# Side-chain changes in a minibinder against a Streptomyces PPOX class putative F420-dependent enzyme

Target sequence: MSEAAAIRAGREAEIEAENEAENEAENEAAIRERLDRENNVWLCTVRPDGSPHVTPVWFVFLRSRWWIGSDGGSVKVRNIEKEPRVSLALEDGRFPVVAEGDAVLHRAPFPADITEAFAVKYGWDVSAPHRPGETRVLLEVPVRRWLLAGTAQ

Starting minibinder, 89 residues: GVILYASFDADADEIDPEAQREAARIAAENWDEVEAQFREQMGGVKRAPEILEKLREFARSPETLGAARLPNGEVTVFYEAVSIILEKV

Backbone model:
Amino acid sequence: MSEAAAIRAGREAEIEAENEAENEAENEAAIRERLDRENNVWLCTVRPDGSPHVTPVWFVFLRSRWWIGSDGGSVKVRNIEKEPRVSLALEDGRFPVVAEGDAVLHRAPFPADITEAFAVKYGWDVSAPHRPGETRVLLEVPVRRWLLAGTAQ
Amino acid sequence: GVILYASFDADADEIDPEAQREAARIAAENWDEVEAQFREQMGGVKRAPEILEKLREFARSPETLGAARLPNGEVTVFYEAVSIILEKV
């Protein structure tokens, strides 16, 4: 390979790398905008018998993870207590966003930045029990893996 | 009378048509109480007007939302991530 050919190949590789970085940044921005805009995510948990349970939940996405409020006695919380692996999917399958992670359960008090994010997004105090005796739980799901990100195939 | 609880966390294994009819009847017969308690509990929620309108439509037409009977015997109505528990008193 001539020296001139090697220089041209190097420049072509640099241009391709820059284009890929720009595409990734655009995809990440689109994913973040949808996470801020969209009201619901489908949360899939695993029952004790191994069968799936799927329900829509409100959520905020901060610190690279999903945050979801719940009643402490809910099916989803009991499932997570025994099997923390969960999946999350946004509603529009034409532009799929799917994530997996291990859920972590938190009791009150909840982090102030998370409570504020729910108030901003929904006008809702995620920590407030809706009836006497209700125990509130906050689910934290760090994203282990993005399965599908943003663009219909 | 009726007691209403707005919850985002109630789950059900399946939709129950009898629970739909019962919940719609309770809501229709007690609408002023349902609306007042809903507004008290959901007044700060940005989507509250939409949710209340869906609940009013359900009271008139039970098939427009899903409902279930919870293990403790209460009936609940679902709209997306929101559940509305109704207890006749």

The target site had an aromatic patch at Trp58 and Trp124, and basic side chains at Lys76, Arg131 and Arg136. The binder's Phe8, Val45, Ala81 and Val82 gathered at the patch, while its Asp9, Asp11 and Glu74 paired with the basic residues. All complexes were modelled, and all outcomes were predicted from them rather than measured. Each trial was compared with the working design, the best sequence up to that point.

## Trial 1: p.Ser7Tyr + p.Ala81Ile

The pair p.Ser7Tyr + p.Ala81Ile scored below the starting design. In the binder's first strand, Ser7 had only grazed target His130, whereas Tyr7 lay against His130, Arg131 and Glu134 and hydrogen-bonded to Arg131. Loop residue Ile81 reached target Pro56, but its neighbours Glu80 and Val82 lost their packing against target Asn40 and Trp58. The added bulk may have displaced them.

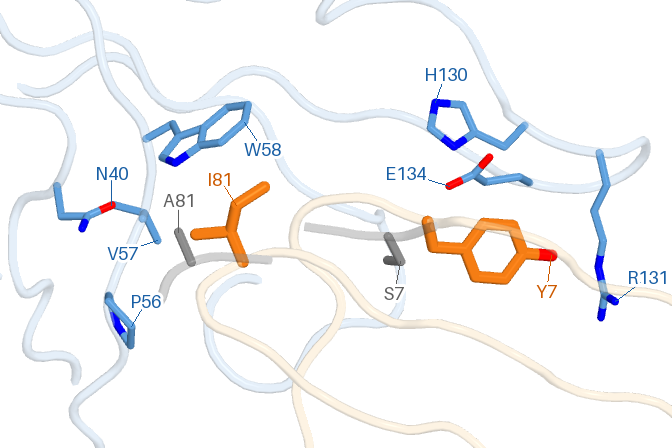
Binder p.Ser7Tyr + p.Ala81Ile near target Trp58 and Arg131, with old side chains gray, new ones orange and target residues blue. Dashes in these pictures mark polar contacts in a single prediction; the text goes by what most predictions agree on, which may be fewer bonds.

## Trial 2: p.Asp11Glu

The mutation p.Asp11Glu was predicted to boost binding and was carried forward. This binder loop position kept its salt bridge to target Lys76 and added hydrogen bonds to the backbone of Val75 and Lys76, whose amide groups suit a carboxylate. The backbone of binder Ala10 also bonded to target Thr55, suggesting a better-seated loop.

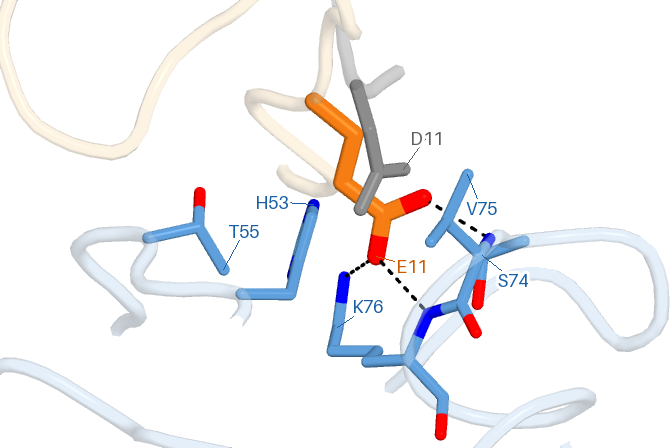
Binder p.Asp11Glu with target His53, Ser74, Val75 and Lys76.

## Trial 3: p.Val45Glu + p.Glu80Trp

A large predicted loss followed p.Val45Glu + p.Glu80Trp. Binder Val45 had touched both target tryptophans, but Glu45 met only Trp58, and adjacent Lys46 lost its hydrogen bonds to target Val120 and Tyr122. In another binder loop, Trp80 gave up the bond to target Asn40 and rested against Glu91. Either a charge on the aromatic patch or the missing polar contact could have been responsible.

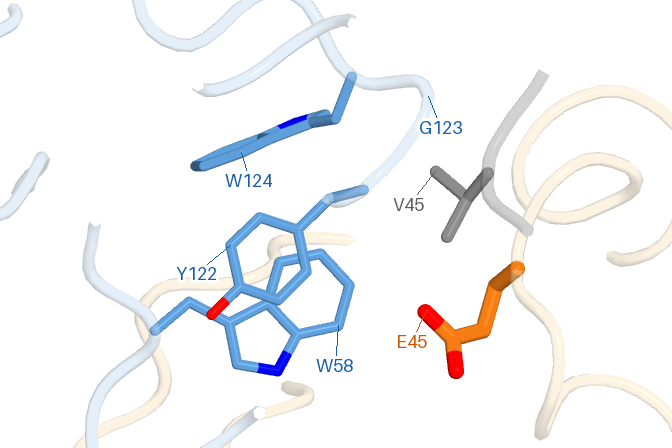
Binder p.Val45Glu beside target Trp58, Tyr122 and Trp124.

## Trial 4: p.Phe8Ala + p.Arg47Gln

The combination p.Phe8Ala + p.Arg47Gln scored above the working design and replaced it. Even without a ring, binder loop residue Ala8 touched target Trp58 and Trp124, and Gln47, in the second helix, preserved the contact with target Asn39. Binder Ala12 gained a backbone hydrogen bond to target His53 and packing against Thr55. A smaller residue 8 may have let the loop settle closer, although neither mutation was tested alone.

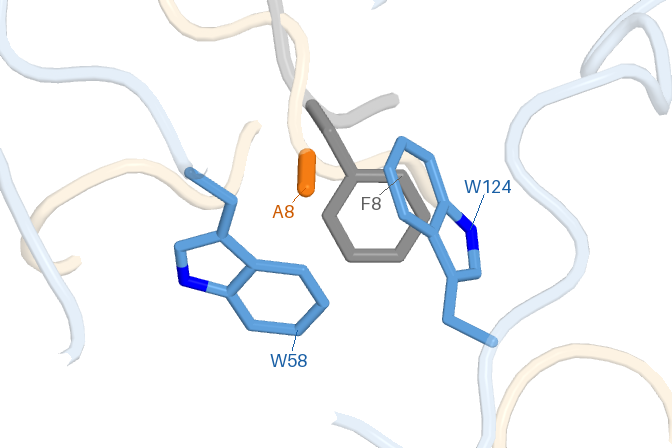
Binder p.Phe8Ala with target Trp58 and Trp124.

## Trial 5: p.Ala81Phe

On its own, p.Ala81Phe was predicted to diminish binding sharply. Binder Ala81 had sat against target Val57 and Trp58, and the ring extended that contact to Pro56. However, binder Ala12 lost its hold on target His53 and Thr55. Bulk at position 81 probably prevented that other loop from lying flush.

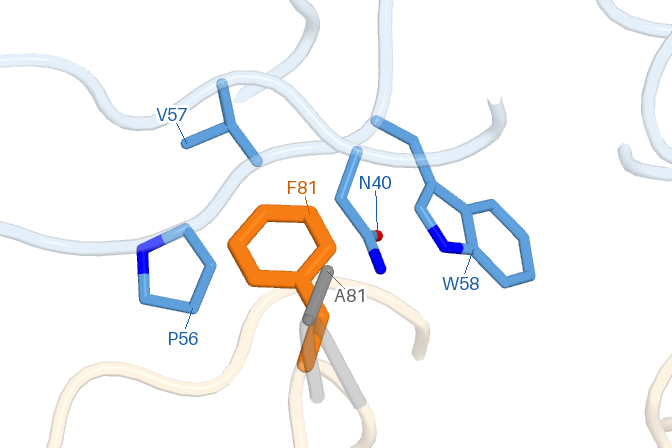
Binder p.Ala81Phe beside target Pro56, Val57 and Trp58.

## Trial 6: p.Asp9Lys + p.Ala81Ile

The variant p.Asp9Lys + p.Ala81Ile scored far below the working design. Binder Asp9 had formed a salt bridge with target Arg136 and a hydrogen bond to the backbone of Asp71. Lys9 exchanged these for a salt bridge with Asp71, bringing positive charge into an already basic area. Ile81 again reached target Pro56, and binder Ala12 detached as it had with Phe81, so both mutations may have contributed.

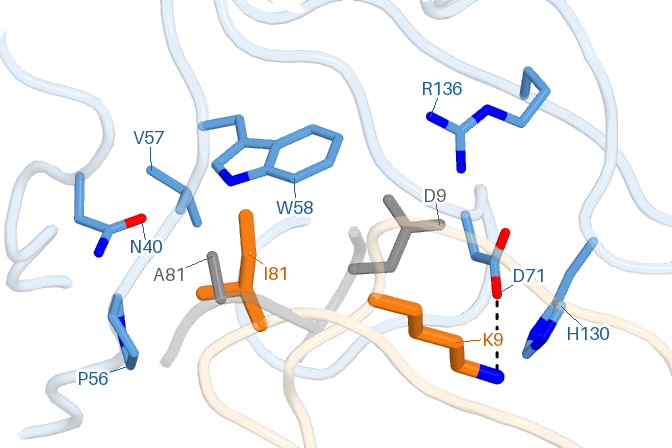
Binder p.Asp9Lys + p.Ala81Ile with target Pro56, Trp58, Asp71 and Arg136.

## Trial 7: p.Glu11Asp

The reversion p.Glu11Asp brought a predicted gain and was retained. Binder Asp11 no longer leaned on target His53, but kept the Lys76 salt bridge and the bonds to the Val75 and Lys76 backbone. Binder Asp9 gained a hydrogen bond to target Ser70, a salt bridge with Lys76 and contact with His130. Since the opposite swap had been favored in trial 2, the preferred length apparently depended on the intervening mutations at positions 8 and 47.

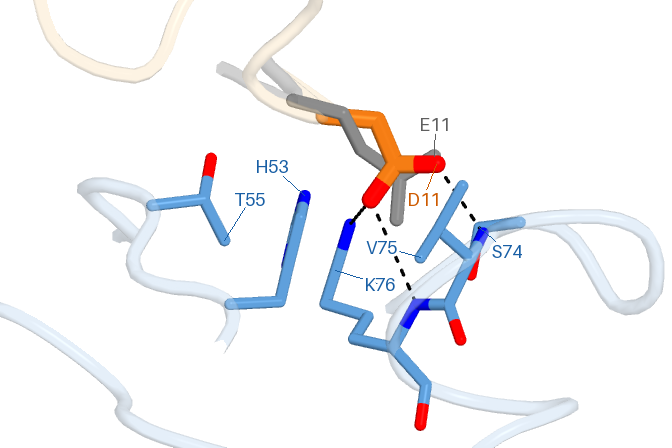
Binder p.Glu11Asp with target His53, Ser74, Val75 and Lys76.

## Trial 8: p.Tyr5Glu + p.Gln47Met

Together, p.Tyr5Glu + p.Gln47Met were predicted to be very harmful. In the binder's first strand, Glu5 kept tyrosine's contacts with target His130 and Arg131 and added a salt bridge to the latter. Met47 reached target Trp58 as well as Asn39. Binder Asp9, however, lost its hydrogen bond to target Ser70 and its salt bridge with Lys76, which may have outweighed the additions.

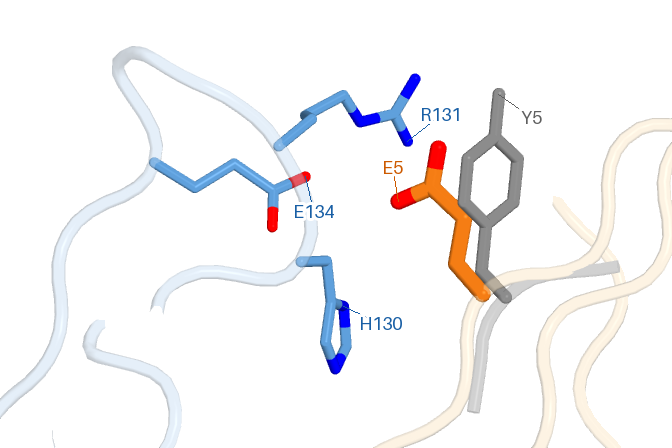
Binder p.Tyr5Glu near target His130, Arg131 and Glu134.

## Trial 9: p.Val45Leu

The mutation p.Val45Leu produced a large predicted loss. Leucine stayed on target Trp58 but touched Tyr122 in place of Trp124. Binder Lys46 lost its backbone bond to target Tyr122, and binder Ser83 its bonds to target His130. Both side chains are hydrophobic, so valine's compact, beta-branched shape seemed to matter.

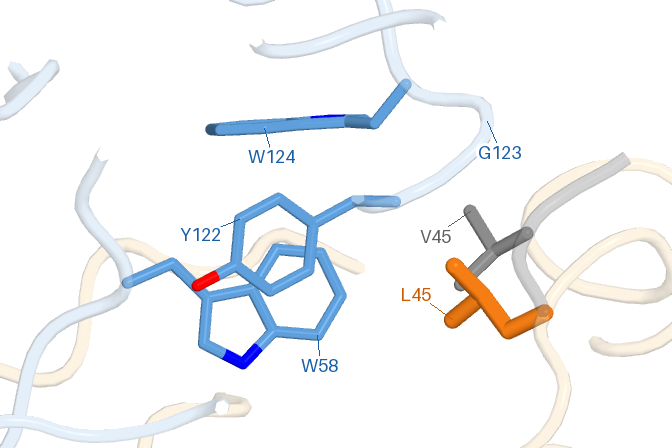
Binder p.Val45Leu among target Trp58, Tyr122 and Trp124.

## Trial 10: p.Ala8Asn

With p.Ala8Asn, the binder scored below the working design. Asn8 remained against both target tryptophans and added a hydrogen bond to Arg136, while binder Ser83 lost one to target His130. The new bond may not have repaid the cost of removing water from an amide beside aromatic rings.

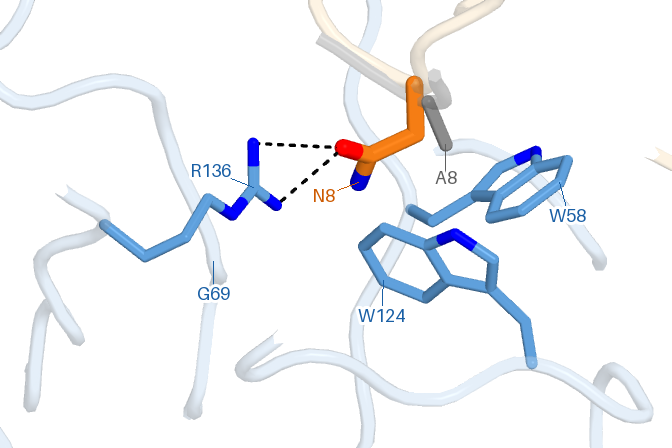
Binder p.Ala8Asn with target Trp58, Trp124 and Arg136.

## Trial 11: p.Lys46Ala + p.Val82Leu

The pair p.Lys46Ala + p.Val82Leu was predicted to diminish binding greatly. Binder Lys46 had lain along target Lys121 and Tyr122 and bonded to the backbone of Val120 and Tyr122, whereas Ala46 scarcely reached Tyr122. In the fourth strand, Leu82 kept valine's contact with target Trp58. Losing the lysine anchor was a plausible cause, but it was not isolated, and binder Asp9 also lost bonds to target Ser70 and Lys76.

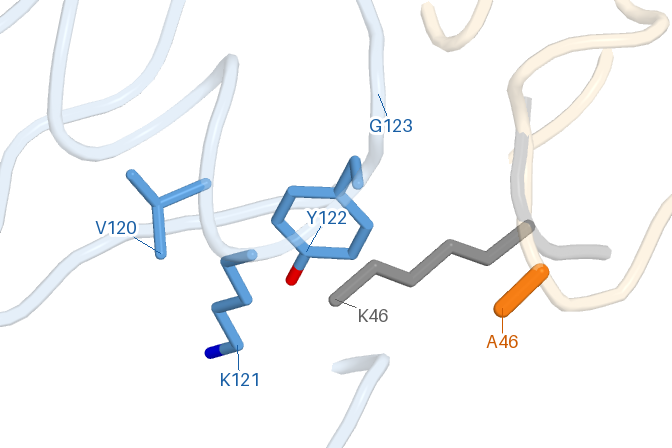
Binder p.Lys46Ala beside target Val120, Lys121 and Tyr122.

## Trial 12: p.Asp9Gln + p.Val45Ser

A steep predicted loss accompanied p.Asp9Gln + p.Val45Ser. The binder's neutral Gln9 bonded to the backbone of target Trp58 but could not replace the salt bridges with Lys76 and Arg136. Small, polar Ser45 largely withdrew from the tryptophans, and binder Lys46 again lost its bonds to the target backbone. Binder Met42 came into contact with both rings, evidently without compensating.

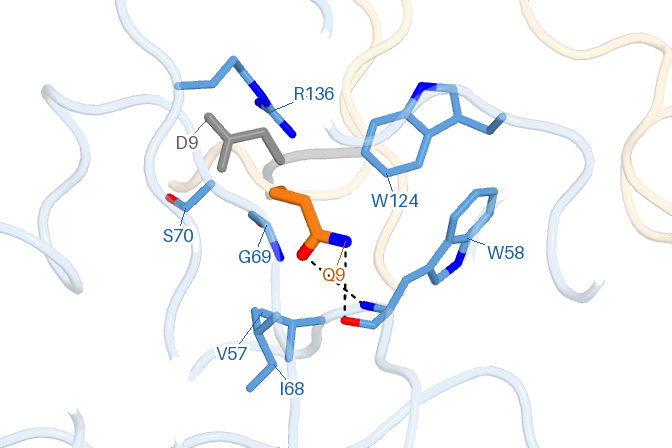
Binder p.Asp9Gln with target Trp58, Gly69, Ser70 and Arg136.

## Trial 13: p.Glu74Lys + p.Ser83Gln

The combination p.Glu74Lys + p.Ser83Gln was predicted to be harmless, scoring about level with the working design, which stayed in place. These binder strand positions lost, respectively, a salt bridge to target Arg131 and hydrogen bonds to His130, and neither replacement found a lasting partner. Those interactions may have been dispensable, or offset by new backbone bonds from binder Ala8 and Asp9. Asp9 also lost its bond to target Ser70 and its Lys76 salt bridge, so those losses alone were unlikely to explain trials 8 and 11.

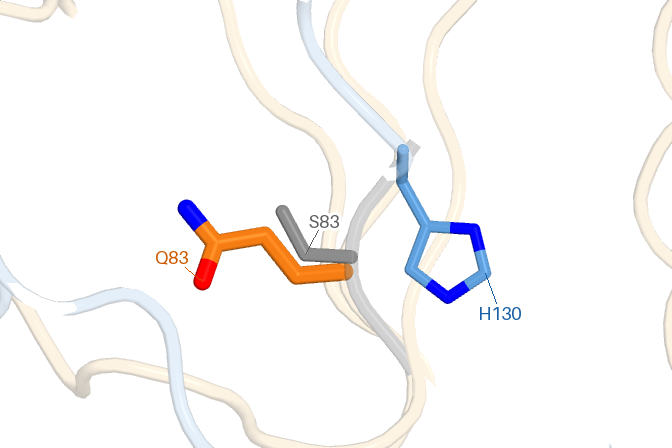
Binder p.Ser83Gln next to target His130.

## Trial 14: p.Ala8Val

The mutation p.Ala8Val was predicted to be harmful. Binder Val8 touched target Trp58 and Trp124 as alanine had, and its backbone gained a hydrogen bond to Arg136. The contacts did not explain the result, although it was consistent with limited room at this position.

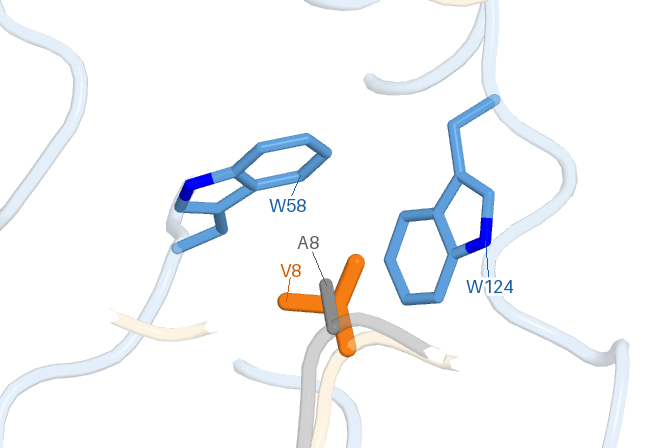
Binder p.Ala8Val with target Trp58 and Trp124.

## Trial 15: p.Ala6Asn + p.Glu80His

The variant p.Ala6Asn + p.Glu80His scored far below the working design. Binder position 6, in the first strand, made only glancing contact before and after. His80 lost glutamate's hydrogen bond to target Asn40, binder Ser7 and Asp9 lost packing against target His130, and binder Ala8 left target Trp58. Either the missing bond or a disturbed strand could have been to blame.

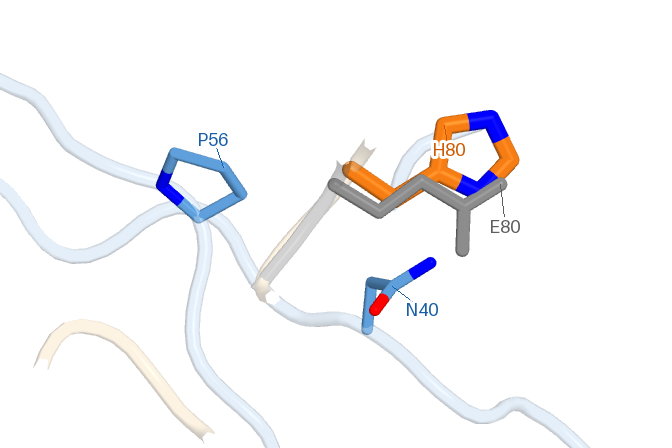
Binder p.Glu80His near target Asn40 and Pro56.

## Trial 16: p.Ala8Asn + p.Ile85Ser

The pair p.Ala8Asn + p.Ile85Ser gave a predicted loss. Binder Asn8 added hydrogen bonds to target Arg136 and the Gly69 backbone. In the fourth strand, Ser85 traded isoleucine's packing against target His130 for a hydrogen bond to Arg131. Asn8 had already scored below alanine by itself, so the effect of Ser85 remained uncertain.

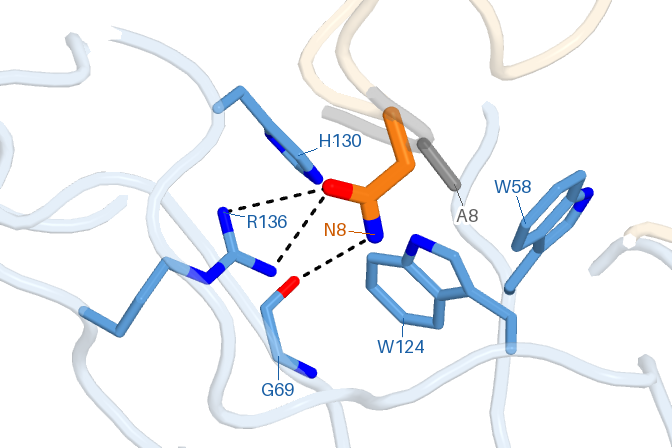
Binder p.Ala8Asn with target Trp58, Gly69, Trp124 and Arg136.

## The final design: p.Phe8Ala + p.Arg47Gln

The best design came from trial 7 and scored far above the start, with a confidently predicted interface. Because position 11 had returned to aspartate, only p.Phe8Ala + p.Arg47Gln distinguished the two.

Final sequence: GVILYASADADADEIDPEAQREAARIAAENWDEVEAQFREQMGGVKQAPEILEKLREFARSPETLGAARLPNGEVTVFYEAVSIILEKV

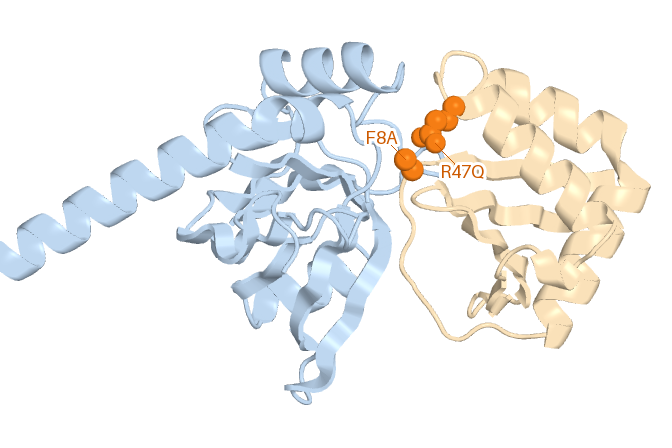
The final complex, with the target pale blue, the binder pale orange and the side chains from p.Phe8Ala + p.Arg47Gln as orange spheres.

## What the predictions favored

At target Trp58 and Trp124, the predictions favored compact nonpolar binder residues: Ala8 and Val45 against both rings, and Ala81 beside Trp58. Larger or polar replacements scored lower even when they added contacts, and Ala8 was adopted only together with Gln47.

The polar part of the site favored an acidic binder loop, with Asp9 facing target Lys76 and Arg136, a carboxylate at position 11 meeting Lys76 and its neighbouring backbone, and binder Ala10 and Ala12 close enough to bond through their own backbone. Paired mutations also argued, less directly, for keeping binder Lys46 against target Val120 to Tyr122 and binder Glu80 at target Asn40, whereas binder Glu74 and Ser83 tolerated change. The changes to avoid, on these predictions, were added bulk at binder positions 8 and 81, replacement of Val45 and, probably, loss of the negative charge at position 9.